A nanobody against a charged helical face of thermonuclease

A helical surface crowded with lysines and glutamates is awkward to bind. Its side chains are flexible and well hydrated, opposite charges sit side by side, and any polar group that a binder covers needs a partner to make up for the water it loses. This site on thermonuclease is such a surface, with only an isoleucine, a leucine and the carbon stems of the long side chains offering much nonpolar contact. The binder is a nanobody. All the structures and effects on binding described here come from computational prediction, and none has been measured.

The target sequence is: MVKLYNYKAKVTKVIDGDTIDCDIDLGFNVHIFERFRLDGIDTPELTGADKEKGKEAKNIVTKELLNKEIAIETDKPLKTDKYGRWVATVYLDGVNYNETLLERGLAKKYGS

The starting nanobody is: EVQLVESGGGLVQAGGSLRLSCVASGIILSRYDVAWYRQPPGNERDWVATILPKIPVYADSVKGRFTVSRDNAKNTLYLQMNSLEPEDTATYYCWDRGRQIWGQGTLVTVSS

Computed backbone of the complex, before any changes:
Amino acid sequence: MVKLYNYKAKVTKVIDGDTIDCDIDLGFNVHIFERFRLDGIDTPELTGADKEKGKEAKNIVTKELLNKEIAIETDKPLKTDKYGRWVATVYLDGVNYNETLLERGLAKKYGS
Amino acid sequence: EVQLVESGGGLVQAGGSLRLSCVASGIILSRYDVAWYRQPPGNERDWVATILPKIPVYADSVKGRFTVSRDNAKNTLYLQMNSLEPEDTATYYCWDRGRQIWGQGTLVTVSS
Repeated sequence: MVKLYNYKAKVTKVIDGDTIDCDIDLGFNVHIFERFRLDGIDTPELTGADKEKGKEAKNIVTKELLNKEIAIETDKPLKTDKYGRWVATVYLDGVNYNETLLERGLAKKYGS
Repeated sequence: EVQLVESGGGLVQAGGSLRLSCVASGIILSRYDVAWYRQPPGNERDWVATILPKIPVYADSVKGRFTVSRDNAKNTLYLQMNSLEPEDTATYYCWDRGRQIWGQGTLVTVSS
């Protein structure tokens, strides 16, 4: 059974705790390279008063995701934020990684 | 009540080693990512290291010199600091991200 709006991807770069670059496998030997924001969550910023917590979050996400194979789930239709960045839910080993970051206190719910 | 109590700080000569302890009460440390931060005199708190369930993560400035570990039976987090430099002088805090709780800190002074 093919699951729609779910893609295998490899994380090629971690920009910050909630933003990653991916090599996305679309099948048929077709790959695209896109930057995703993790939907529904915010990690601390890499600048300003919370920069050290932001560095911690980035380094943790880097250790856990960089060069790893993940699944990306997008909405129908494909959703962007107000800056035109794609948003997605990331699954690592079948576990919703966006929710894992919330549960561990590395991120807050978006808009909180 | 949740408390984190750091100990093991003191005066050490450059090139020396020191081991810090953080004893937790009111929580089980193994359930959460727990971090070490440090505050050099006159500066903001800098991230040092975080222990994840299987793999620690370190700030660039301490990689190869510092090792974080956890003893679950004693509910204690450790920071082993080797090859200490005067720039490592700071008050060292452990931090529970999930509850946003800091310990009281333990002072490490590294003399040249």

Residues are numbered sequentially along each chain, without an antibody numbering scheme. In the starting model, target E56 takes hydrogen bonds from the nanobody's framework Y37 and CDR2 T50, and forms a salt bridge with R97 of CDR3. Nanobody W47 lies along the same helix, and W95 rests on target K53. The CDR2 residues L52, I55 and V57 cover the stretch around target I60 and K63, while D33 of CDR1 pairs with target R104.

The first variant, D33Q in the nanobody's CDR1, is predicted to weaken binding severely. Glutamine can still form hydrogen bonds, but it lacks the charge that aspartate brings to the salt bridge with target R104. No reliable bound arrangement emerges, so the lost ion pair is a likely cause, inferred from the starting structure.

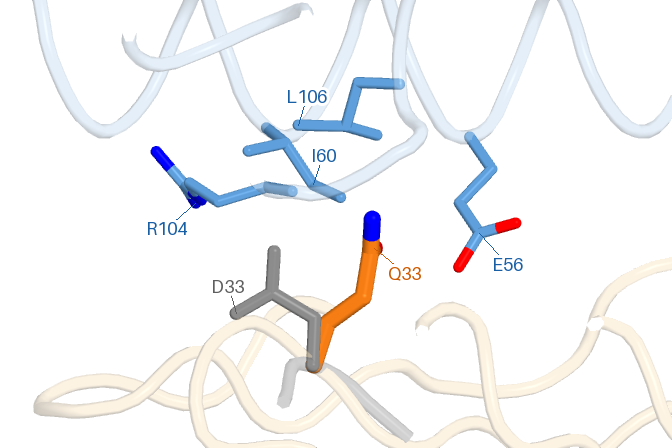
D33Q is laid onto the earlier design's pose, with the old side chain in gray, the new one in orange, and target E56, I60, R104 and L106 in blue. Each close-up shows one of several predicted models, with close polar atoms joined by dashes; the text goes by what most predictions agree on, which may be fewer bonds.

Making L52Q and P56S together in CDR2 is computed to be strongly unfavorable. The leucine lies against target I60 and E64, and the proline only grazes K63. With both replaced, the nanobody cannot be placed with confidence. A polar amide may suit I60 poorly, or serine may loosen the loop, and this variant cannot separate the two.

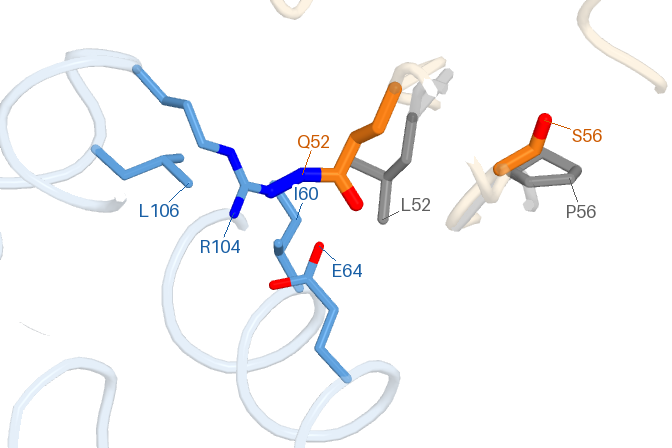
L52Q and P56S are shown with target I60, E64, R104 and L106.

The single replacement L52I is predicted to strengthen binding. Isoleucine meets the same target residues as leucine, I60 and E64, so the contacts alone do not explain the gain. Perhaps branching closer to the backbone gives a better fit while keeping the patch nonpolar. This becomes the best design so far.

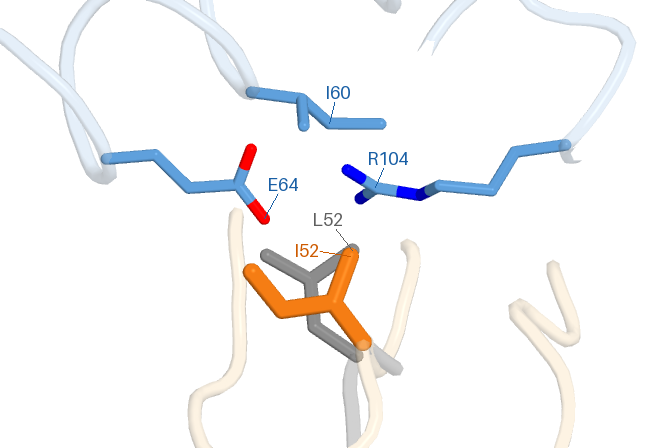
L52I is shown with target I60, E64 and R104.

On that background, D33Y is predicted to weaken binding greatly. A bulky, neutral ring takes the place of the carboxylate paired with target R104, and the complex becomes uncertain. Glutamine and tyrosine differ widely in shape, which points to their shared lack of negative charge as the trouble. D33 stays.

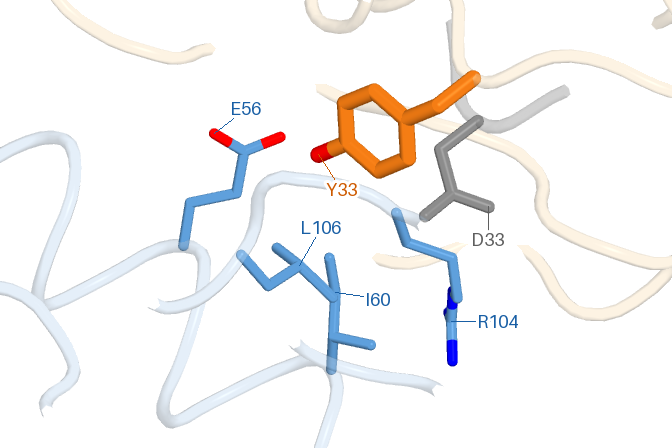
D33Y is laid onto the earlier design's pose near target E56, I60, R104 and L106.

A large loss of binding is computed for T50K in CDR2. Threonine hydrogen-bonds to target E56 and fits against both E56 and I60. Lysine could in principle pair with the glutamate, but the variant has no convincing docked position. Its long side chain probably cannot fit where a short one already reaches the target.

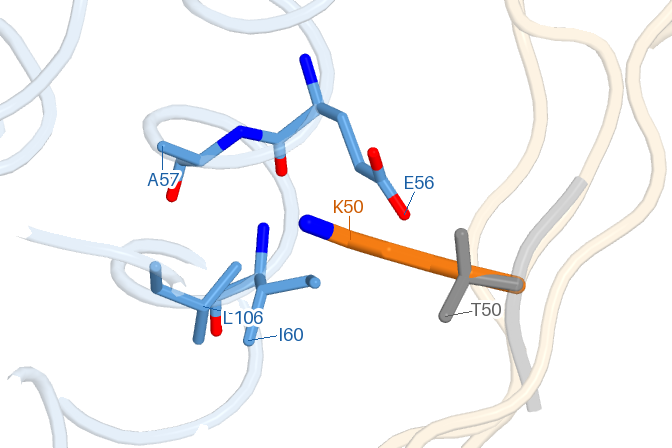
T50K is laid onto the earlier design's pose near target E56, A57, I60 and L106.

V57A, also in CDR2, is computed to be very unfavorable. Valine sits against target N59, I60 and K63, and with alanine there is no dependable model of the complex. Removing two methyl groups presumably leaves this part of the helix poorly covered.

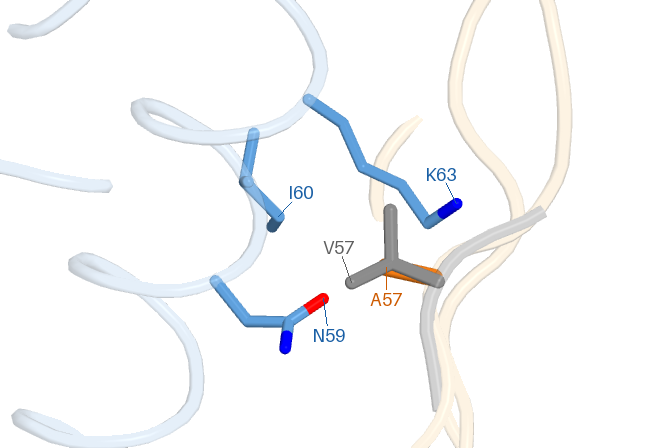
V57A is shown with target N59, I60 and K63.

At the same position, V57T is predicted to weaken binding sharply. Threonine has nearly the shape of valine, with a hydroxyl in place of one methyl, yet it too leaves the binding mode unresolved. Taken together, the two variants suggest that the surface around target I60 needs both the bulk and the nonpolar character of valine.

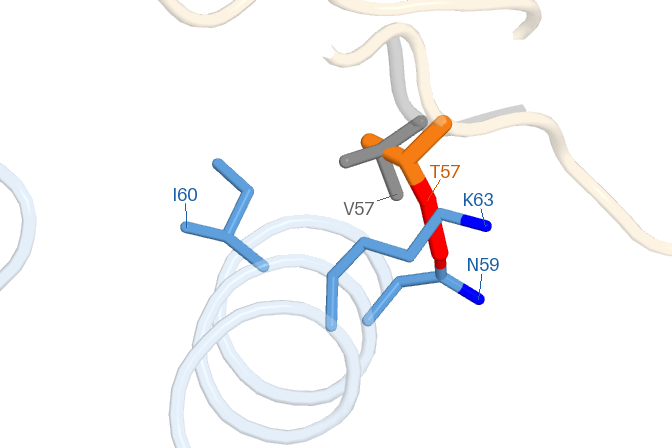
V57T is shown with target N59, I60 and K63.

The neighboring replacement Y58F is computed to be unfavorable. Tyrosine and phenylalanine both only brush target N59, so the interface offers no clear explanation. The hydroxyl may matter to the nanobody's own structure or hydration, and the tyrosine is retained.

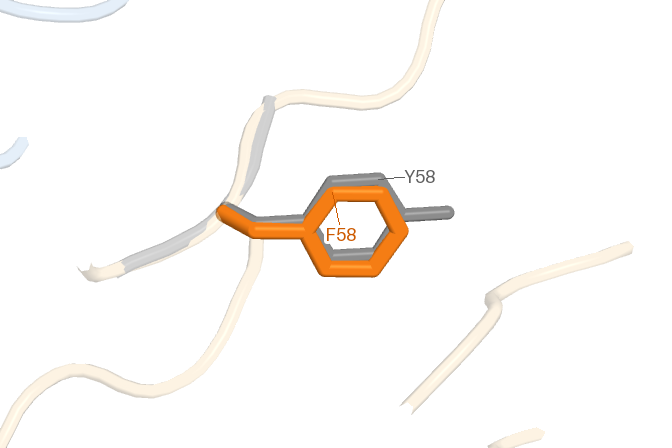
Y58F is shown with no target residue close enough to be drawn.

In CDR3, R97D is predicted to weaken binding by a wide margin. Arginine forms a salt bridge with target E56 and lies over G105 and L106, whereas the aspartate variant yields no trustworthy complex. In the earlier arrangement, this reversal would put two carboxylates near each other, likely turning attraction into repulsion.

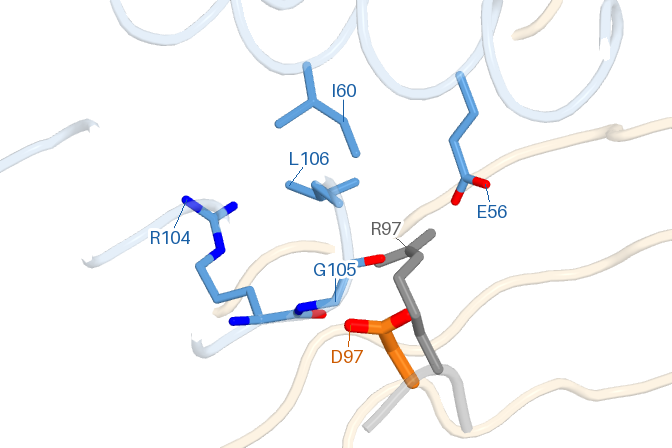
R97D is laid onto the earlier design's pose near target E56, I60, R104, G105 and L106.

At the same position, R97H is predicted to strengthen binding greatly. Histidine trades the salt bridge for a hydrogen bond to target E56 and nestles against E56 and L106. Elsewhere, nanobody Y37 gains contact with target E52, and nanobody Q100 forms a hydrogen bond to the backbone of target G105. A salt bridge here is evidently dispensable in the model. A compact ring may satisfy the glutamate while letting the surrounding residues settle closer. H97 joins I52 in the best design so far.

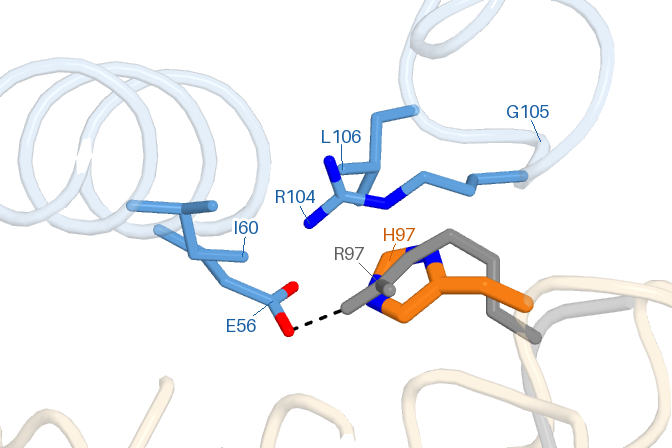
R97H is shown with target E56, I60, R104, G105 and L106.

A35L in CDR1 is computed to be highly unfavorable. The alanine just reaches target E56, and the leucine variant cannot be positioned reliably. Such a slight contact might suggest spare room, but a larger nonpolar group probably crowds the hydrogen bonds around the glutamate.

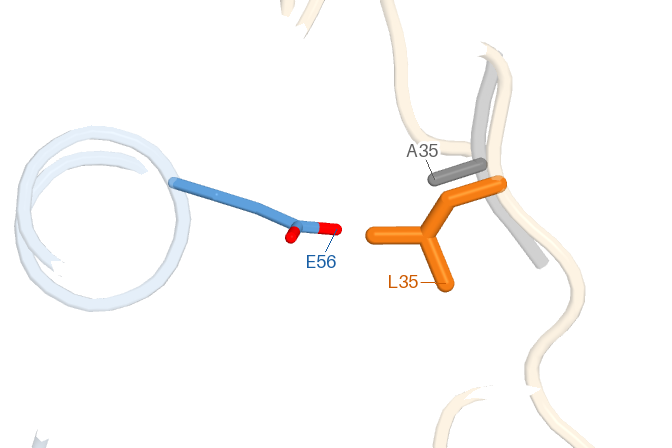
A35L is laid onto the earlier design's pose beside target E56.

Back in CDR2, I55Q is computed to be favorable. Isoleucine simply leans on target K63, while glutamine keeps that contact and adds a hydrogen bond. This plausibly suits both parts of a lysine, with methylenes for its stem and an amide oxygen for its charged tip. Q55 is carried forward.

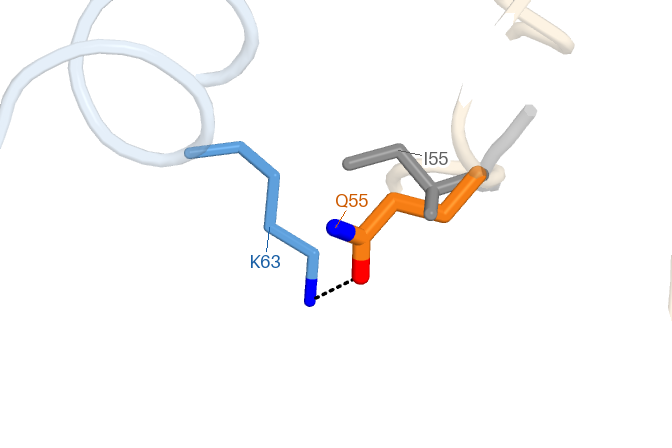
I55Q is shown with target K63.

The CDR2 charge reversal K54D leaves predicted binding about the same. Neither lysine nor aspartate holds a steady contact with the target in this comparison, which may be why the sign of the charge matters so little. The replacement is not kept.

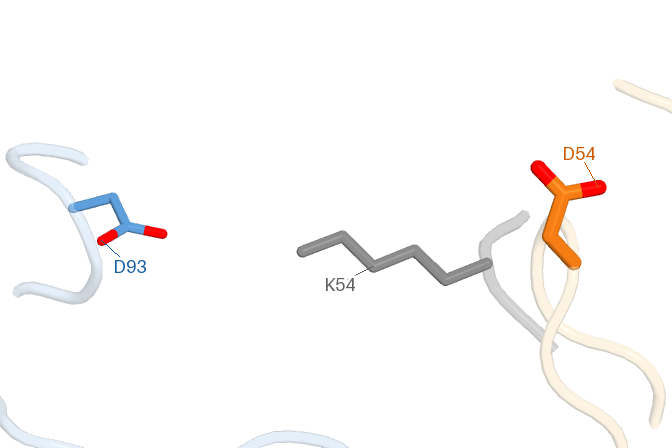
K54D is shown with target D93.

S30G in CDR1 is computed to be essentially neutral. Position 30 makes no lasting contact with the target as either residue. The nanobody's framework W102 gains a contact with target K53, but without a clear benefit, and the best design so far is unchanged.

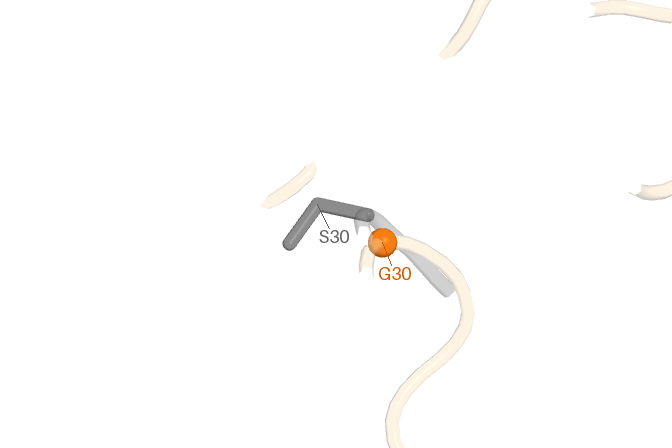
S30G is shown with no target residue close enough to be drawn.

Combining K54D with G98P in CDR3 makes little difference to predicted binding. Position 54 still has no steady partner. Glycine 98 skims target R104, and proline extends that marginal contact to E103 and G105 without packing firmly. The pair is not adopted.

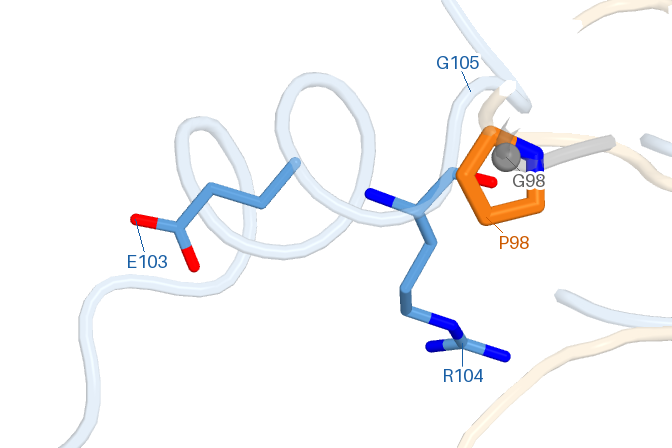
G98P is shown with target E103, R104 and G105.

Combining S30G with G98P is predicted to strengthen binding. The replaced residues do little directly, since G30 has no steady contact and P98 only skims target R104. The differences lie elsewhere. Nanobody D33 now packs against R104, H97 gains a hydrogen bond to the backbone of target G105, and W102 meets target K53, although Q55 loses its packing against target K63. Glycine widens the range of backbone conformations and proline narrows it, so the pair may adjust how the loops sit. Neither earns the credit alone, because S30G by itself and G98P alongside K54D are both about neutral. Both replacements are kept.

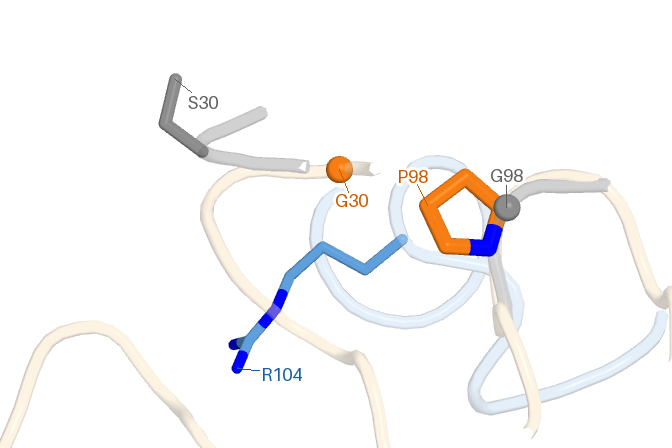
S30G and G98P are shown with target R104.

This last variant is the best design overall. It carries S30G, L52I, I55Q, R97H and G98P, has a confidently modelled interface, and is predicted to bind much more strongly than the starting nanobody.

Its sequence is: EVQLVESGGGLVQAGGSLRLSCVASGIILGRYDVAWYRQPPGNERDWVATIIPKQPVYADSVKGRFTVSRDNAKNTLYLQMNSLEPEDTATYYCWDHPRQIWGQGTLVTVSS

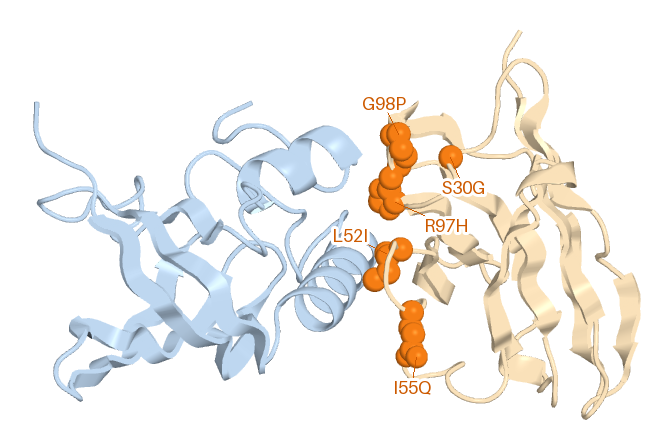
The whole final complex is shown with the target in pale blue, the nanobody in pale orange, and the side chains that differ from the start as orange spheres.

The predictions favor a binder that surrounds target E56 with well-fitted hydrogen-bond donors, here Y37, T50 and H97, with a small alanine at position 35 beside them. They favor a negative charge at binder position 33 for target R104, and branched nonpolar side chains at 52 and 57 over target I60. Binder W47, W95 and W102 cover the helix from target E52 to N59, though none is tested by replacement, and H97 and Q100 engage the backbone of target G105. Glutamine is preferred to isoleucine at binder position 55, although its contact with target K63 is not a firm feature of the final model. Glycine at 30 and proline at 98 are favored as a pair.

The changes to avoid, on these predictions, are removing the charge at binder position 33, adding bulk at 35 or a long charged side chain at 50, making 57 smaller or more polar, dropping the hydroxyl at 58, and placing an acid at 97 next to target E56. Even on so charged a surface, an opposite charge appears to help only where the side chain that carries it also fits.